# Minibinder design review: the HTH-type transcriptional repressor NicR

Target sequence, NicR from Alphaproteobacteria: MQERTGQDRSSPGGKEEPARPGSAADQRAQRGFDLGILPELVGYNIRRAQVLVFQDFARRIERHRITPGQFGVLTIIHRNAGLNQSDLGQAMGVDRSTVVAVIGRLEKRGLVERRPAPNDRRSYALHLSPQGETLYDVLAGDVRAHDEGVTEALDAGERAELIALLKKLNGNGAS

Starting minibinder: MSKYSEKEMIELALKFSESEDSDGGSEISAEEYLEILEDLYFESPKFREKSIQNGLEPMSLSKEHRKANAKILRELLQ

In silico complex, binder last:
Amino acid sequence: MQERTGQDRSSPGGKEEPARPGSAADQRAQRGFDLGILPELVGYNIRRAQVLVFQDFARRIERHRITPGQFGVLTIIHRNAGLNQSDLGQAMGVDRSTVVAVIGRLEKRGLVERRPAPNDRRSYALHLSPQGETLYDVLAGDVRAHDEGVTEALDAGERAELIALLKKLNGNGAS
Amino acid sequence: MSKYSEKEMIELALKFSESEDSDGGSEISAEEYLEILEDLYFESPKFREKSIQNGLEPMSLSKEHRKANAKILRELLQ
């Protein structure tokens, strides 16, 4: 439950506030300080939302010791078994040294396997290990619960529209 | 799980983060740096919260991410 009741001594009666409403979090922040134009900026709201989403991800997924980025890597390998490190780097948008180090970390944890690529001696074919596949099934369920939980304030239509608008902002709508 | 204390992890990661080369002046490898960042992320609430607030996560070796991590790590030593 929101802390809307904890700091409303300056609020008029039982109504929300006389000023233009924002999200509940923005309203509480404005009670403490004048934020000026910040609550009207897309970047301000995206950053605050990103913080809330990542905090919830960390809380729900903490027992698996998997970050959002690691989940992304595991997902890409899961869906594209046999891909090489160059393909993974392209999908992630990171350089080769980062890819090598990340795969090394996940392999050390027993989640990813580097197998010889019979048709390409310059690289490895990446696969989830059996342990990695088992963990991924649990992770995918927990991440779905996280995504539903963190967007609980949105109805299904609002959630779908938010995703579409973010994709449009990221340039996918230009194609 | 870490063979280093939290303070040792912060100091080692900071030194790596401030290095111009990934292994030029650092006592640890790039893989060990990422391992230490992961350990800090899951075992240090202060590091985790600062990382999240800055949109960072412990899996990039880019100069930009290392610079941002260095700022966080220096703050934790104060």
């Amino acid at each position: 439950m929101q802390e809307r009741t904890g700091q409303d001594r300056s609020s008029p009666g039982g109504k929300e506030e006389p000023a233009r409403p924002g999200s509940a979090a923005d309203q509480r922040a404005q009670r403490g300080f004048d934020l000026g134009i910040l609550p009207e900026l897309v970047g301000y709201n995206i950053r605050r939302a990103q913080v809330l989403v990542f905090q919830d991800f960390a809380r729900r997924i903490e027992r698996h010791r998997i970050t959002p980025g690691q989940f992304g890597v595991l997902t890409i390998i899961h869906r594209n078994a046999g891909l090489n490190q160059s393909d993974l780097g392209q999908a992630m948008g990171v350089d080769r040294s980062t890819v090598v180090a990340v795969i090394g970390r996940l392999e050390k944890r027993g989640l990813v396997e580097r197998r010889p690529a019979p048709n390409d001696r310059r690289s490895y074919a990446l696969h989830l290990s059996p342990q990695g596949e088992t963990l991924y099934d649990v992770l995918a369920g927990d991440v779905r619960a996280h995504d539903e939980g963190v967007t609980e304030a949105l109805d299904a239509g609002e959630r779908a529209e938010l995703i579409a608008l973010l994709k449009k902002l990221n340039g996918n709508g230009a194609s | 799980m870490s063979k280093y204390s939290e303070k040792e992890m912060i100091e080692l990661a900071l030194k790596f983060s401030e290095s111009e080369d990934s292994d030029g002046g650092s006592e640890i490898s790039a893989e060990e740096y990422l391992e230490i960042l992961e350990d800090l992320y899951f075992e240090s609430p202060k590091f985790r919260e600062k990382s999240i607030q800055n949109g960072l996560e412990p899996m990039s070796l880019s100069k930009e991410h290392r610079k941002a991590n260095a700022k966080i790590l220096r703050e934790l030593l104060q």

All structures and binding outcomes here were predicted computationally, and none was measured in an experiment.

## Step 1: E35R+R48V

After E35R+R48V, the predicted interface was less stable than that of the starting design. On binder helix 2, R35 still lay against target R105 but lost the salt bridge to K108, placing a positive charge beside basic residues. On helix 3, V48 gave up the bridge to target E62. Contacts gained elsewhere did not compensate, and either mutation could have been responsible.

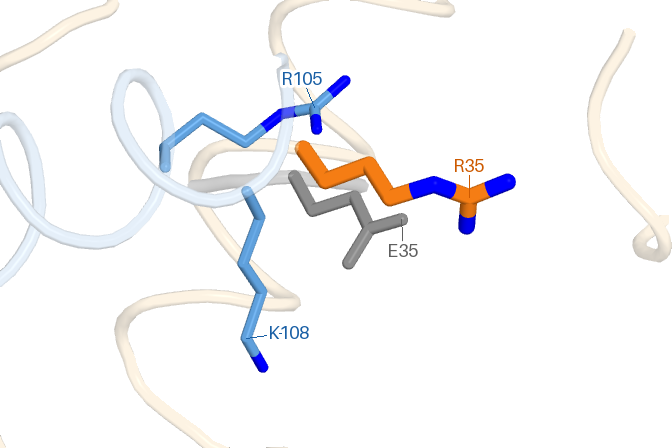
E35R near target R105 and K108, with the old side chain gray, the new one orange and target residues blue. Throughout, dashed lines are the polar contacts of just the one model drawn; the discussion ignores those that don't recur across predictions.

## Step 2: E43K+Q53N

The verdict on E43K+Q53N was a predicted loss. Reversing the charge at binder position 43, on helix 2, removed a salt bridge to target R65. On helix 3, the shorter N53 kept a backbone hydrogen bond to target R47 but no longer reached V51. Both losses may have mattered.

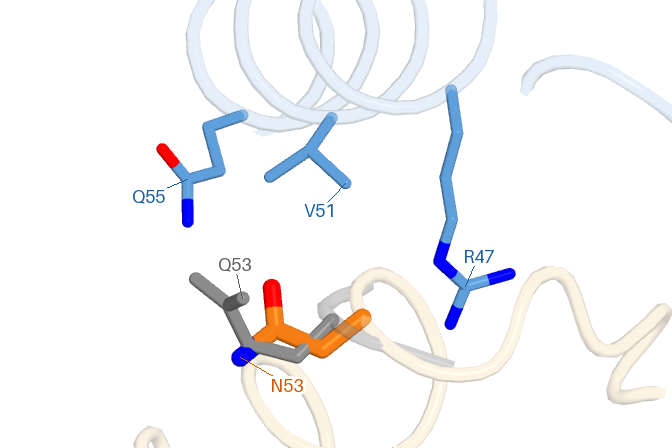
Q53N with target R47, V51 and Q55.

## Step 3: F42Y+Q53L

The F42Y+Q53L variant was expected to lose affinity. Binder F42, on helix 2, had rested on the target loop of R65, I66 and T67. Tyrosine added contact with target E62 and a hydrogen bond to the I66 backbone, but left T67. Binder L53 kept target V51 and lost the bond to R47. The new contacts apparently did not repay the old.

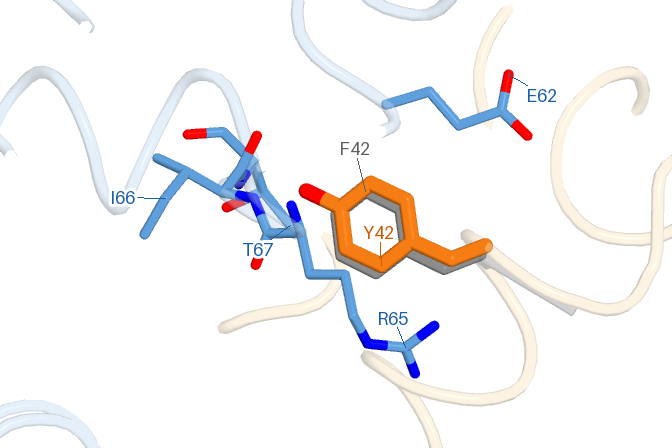
F42Y with target E62, R65, I66 and T67.

## Step 4: Y41H+L61K

Y41H+L61K was modelled as affinity-reducing. On binder helix 2, H41 only grazed target T67, where tyrosine had packed. In the loop after helix 3, K61 traded leucine's packing on target S97 and T98, and its backbone bond to T98, for a salt bridge with D95 and a hydrogen bond to S97. Packing may have been worth more than these polar contacts.

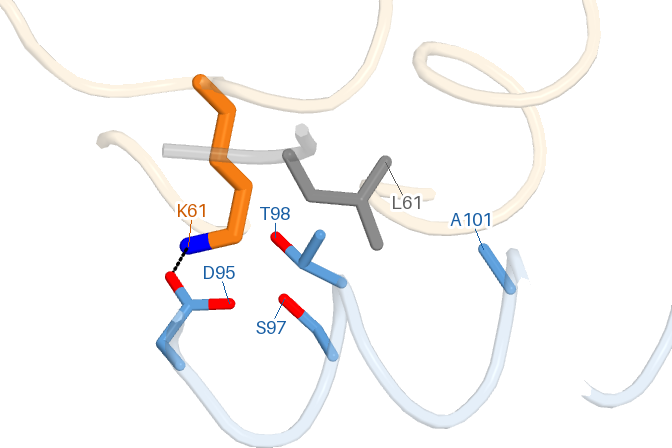
L61K with target D95, S97, T98 and A101.

## Step 5: E43A+E57G

With E43A+E57G, predicted binding was far poorer. Binder A43 could not pair with target R65, and G57, in the binder loop, lost the hydrogen bond to the backbone of target G69. Neither contact was replaced, and glycine may also have loosened the loop.

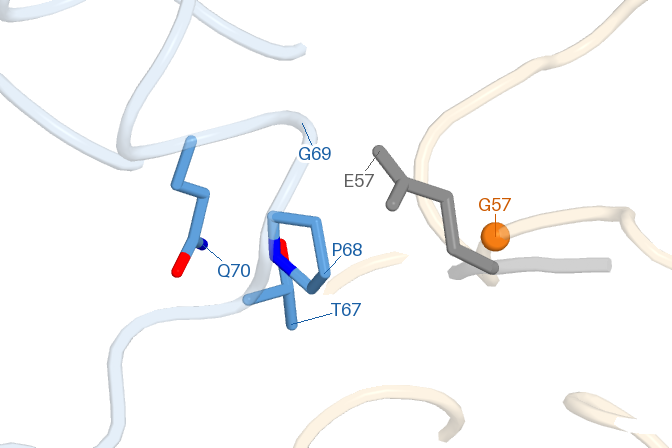
E57G beside target T67, P68, G69 and Q70.

## Step 6: E38D+I52W

After E38D+I52W, the modelled interface was about as stable as before. On binder helix 2, the shorter D38 preserved the hydrogen bond to target Q70 and the salt bridge to R105. On helix 3, W52 stayed against target F54 and Q55 while exchanging V51 for A58. Both positions kept their chemical character, which may explain the tolerance. The starting design remained the best design so far.

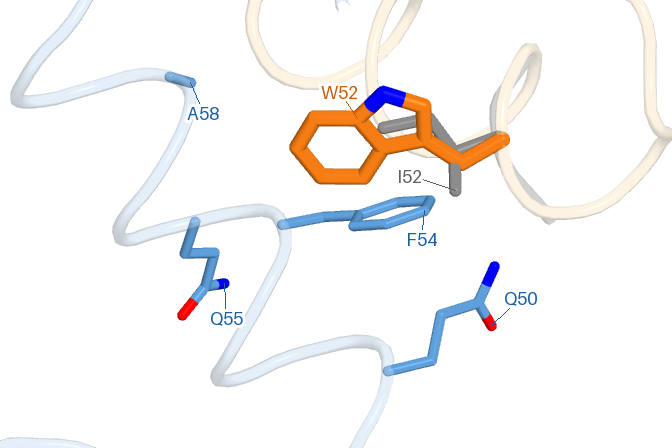
I52W with target Q50, F54, Q55 and A58, the old binder overlaid on the new pose.

## Step 7: R48Q+K50L

The verdict on R48Q+K50L was a predicted gain, and both helix 3 mutations were carried forward. Binder Q48 gave up the salt bridge to target E62 and only brushed A58, while position 50 had no lasting target contact before or after. The contacts did not explain the gain, but the bridge appeared dispensable, which cast suspicion on E35R in step 1.

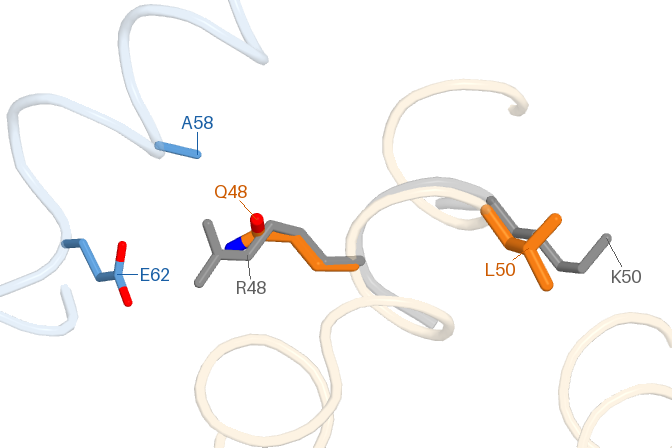
R48Q+K50L with target A58 and E62.

## Step 8: L34I+S60N

The L34I+S60N variant was expected to gain affinity and became the best design so far. On binder helix 2, I34 kept leucine's contacts with target A101 and V102 and also reached R105. In the binder loop, N60 only skimmed target V94 and T98, and L61 stopped packing on target S97. Isoleucine may have fitted the target helix better, although it was not tested alone.

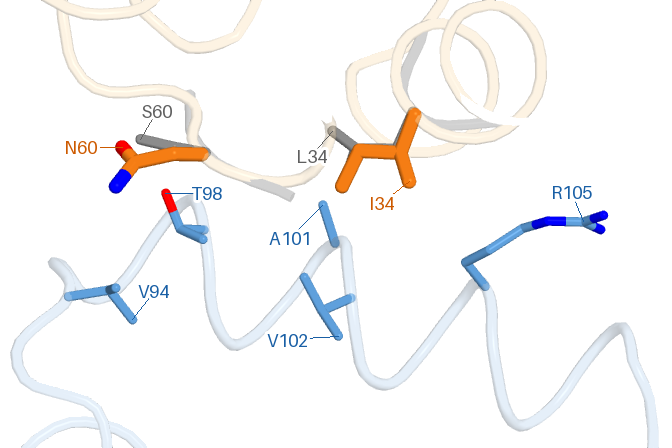
L34I+S60N with target V94, T98, A101, V102 and R105.

## Step 9: E57Q+K71S

E57Q+K71S was computed to be affinity-reducing. In the best design so far, binder E57 hydrogen-bonded to target T67 and the G69 backbone, and also lay against G69. Neutral Q57 kept only the backbone bond, and binder M59 lost contact with target V73. Position 71, on binder helix 4, had no steady target contact either way, so the loop seemed the likelier cause.

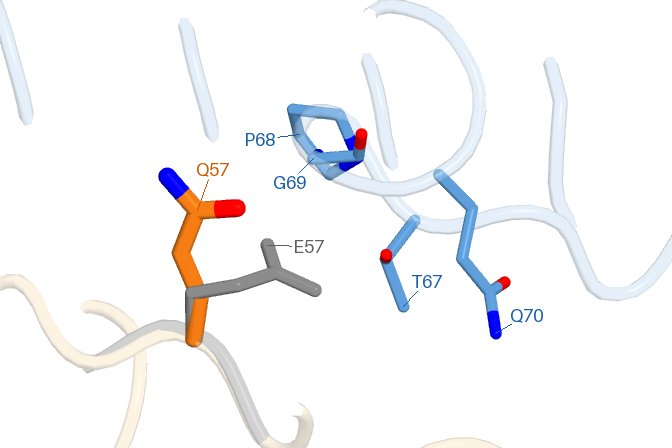
E57Q beside target T67, P68, G69 and Q70.

## Step 10: E43K+M59L

With E43K+M59L, binding was predicted to be poorer. Binder K43 again lost the bridge to target R65. In the loop, L59 kept target G69 and V102 but swapped V73 for Q70. Every variant lacking E43 had fared worse, suggesting that the acid mattered, though another mutation always accompanied its removal.

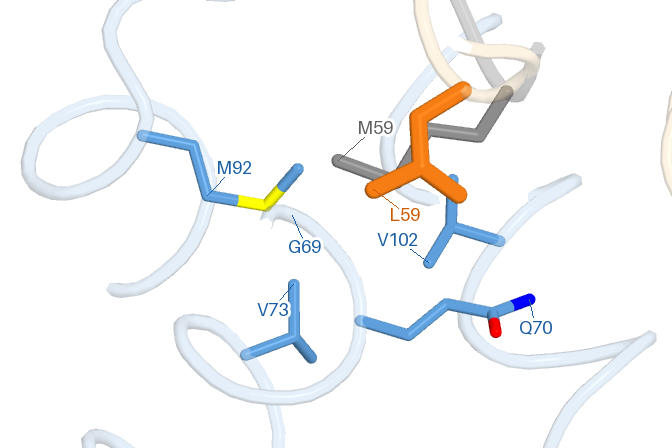
M59L with target G69, Q70, V73, M92 and V102.

## Step 11: P45K+K46R

After P45K+K46R, the predicted interface was about as stable as that of the best design so far, and the pair was not kept. On binder helix 3, K45 formed a new salt bridge with target E62, while position 46 still made no steady contact. As in step 7, pairing with E62 appeared to be worth little.

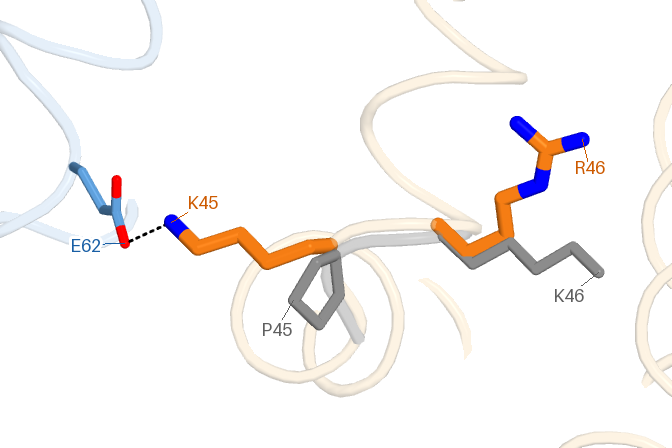
P45K+K46R with target E62.

## Step 12: P58L+M59F

The verdict on P58L+M59F was a predicted gain, and both loop mutations were carried forward. Binder L58 gave up proline's contact with target T67, while F59 settled on target T67 and Q70 instead of G69, V73 and V102. Binder E57 lost its contacts with target T67 and G69. Removing proline may have let the loop rearrange around the aromatic ring, but neither mutation was isolated.

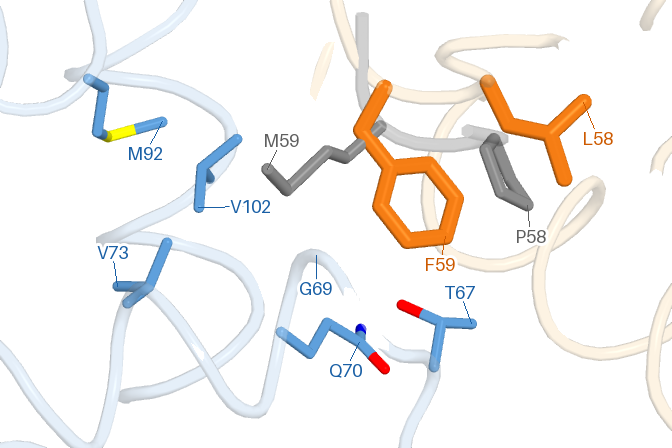
P58L+M59F with target T67, G69, Q70, V73, M92 and V102.

## Step 13: I34F+F42R

The I34F+F42R variant was expected to lose a great deal of affinity. Binder F34 kept target A101 and V102 but not R105, and R42 put a positive charge beside target R65 while leaving I66 and T67. Binder E35, E38 and D39 lost bridges to target R105, R109 and R65, respectively. Charge repulsion and added bulk plausibly disturbed helix 2 as a whole.

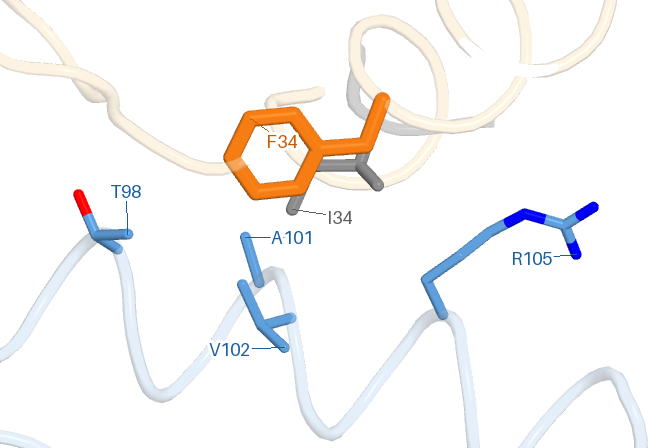
I34F with target T98, A101, V102 and R105.

## Step 14: E38N+F42L

E38N+F42L was modelled as strongly affinity-reducing. Binder E38 had bonded to target Q70 and bridged to R105 and R109, whereas neutral N38 turned to target T67. The smaller L42 lost target I66. The binder shifted on the target, and its I34 came away from target V102 and R105, suggesting that the acid, the ring or both had held helix 2 in place.

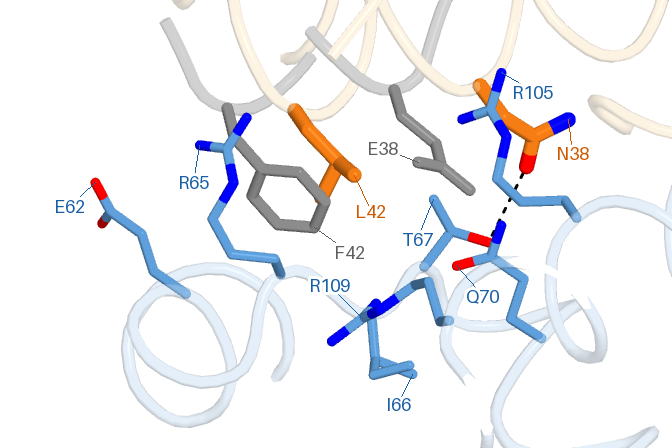
E38N+F42L with target E62, R65, I66, T67, Q70, R105 and R109.

## Step 15: E31L+D39Q

With E31L+D39Q, predicted binding was comparable, and the pair was not kept. On binder helix 2, L31 lay against target G104 and R105 just as glutamate had, so that contact seemed not to need a charge. Binder Q39 lost the bridge to target R65, perhaps offset by new contacts such as a hydrogen bond from binder S22 to target S97.

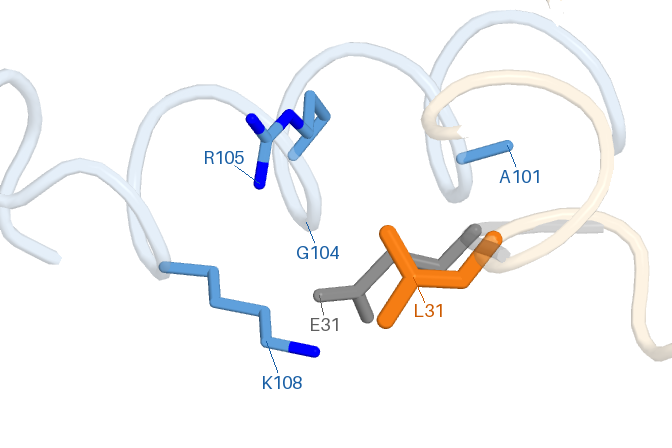
E31L with target A101, G104, R105 and K108.

## Step 16: F59N+L61P

After F59N+L61P, the predicted interface was far less stable. In the binder loop, small, polar N59 made only glancing contacts where phenylalanine had covered target T67 and Q70. Binder P61 still touched target T98 but lost the backbone hydrogen bond, consistent with proline's missing amide hydrogen. Either change could have driven the drop.

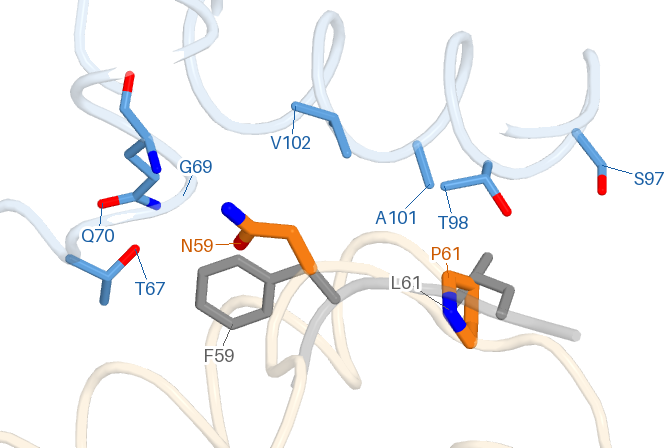
F59N+L61P with target T67, G69, Q70, S97, T98, A101 and V102.

## Final design: L34I+R48Q+K50L+P58L+M59F+S60N

The best design overall came from step 12, included the mutations of steps 7 and 8, and was predicted to bind far better than the starting design, with a confidently modelled interface.

Final sequence: MSKYSEKEMIELALKFSESEDSDGGSEISAEEYIEILEDLYFESPKFQELSIQNGLELFNLSKEHRKANAKILRELLQ

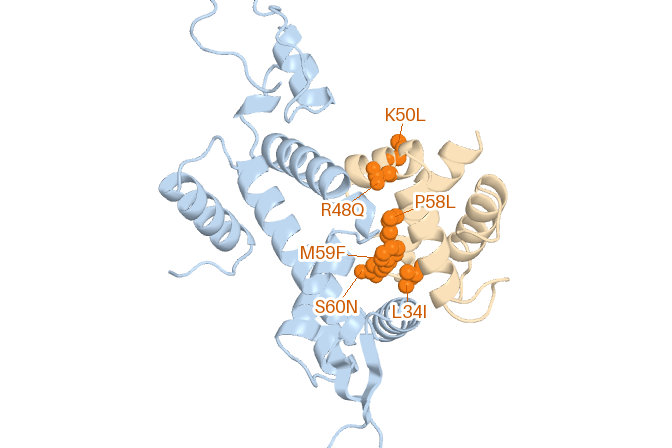
The final complex, with the target pale blue, the binder pale orange and side chains that differ from the start as orange spheres.

## What NicR wanted from a binder

The predictions favored an acidic helix 2 facing the target's basic residues: binder E35 against target R105 and K108, binder E38 against target Q70, R105 and R109, and binder E43 against target R65. Aspartate was tolerated at binder position 38, and the charges at 31 and 39 seemed less important. Because mutations came in pairs, all single-position preferences remained inferences.

For packing, the predictions favored isoleucine at binder position 34 against target A101, V102 and R105, phenylalanine at 42 on the target's R65 to T67 loop, and phenylalanine at 59, alongside L58, on target T67 and Q70. Binder Y41 also covered target T67, and binder L61 supplied packing and a backbone bond to target T98. On helix 3, a hydrophobic residue at 52 suited target F54 and Q55, and glutamine at 53 reached target R47 and V51.

The predictions disfavored positive charges at binder positions 35, 42, 43 and 61, removal of the acid at 38 or 43, replacement of F42, and the combination of a small polar residue at 59 with proline at 61. Variants replacing binder E57 also fared worse while it still gripped the target loop. Salt bridges to target E62 brought no evident predicted benefit.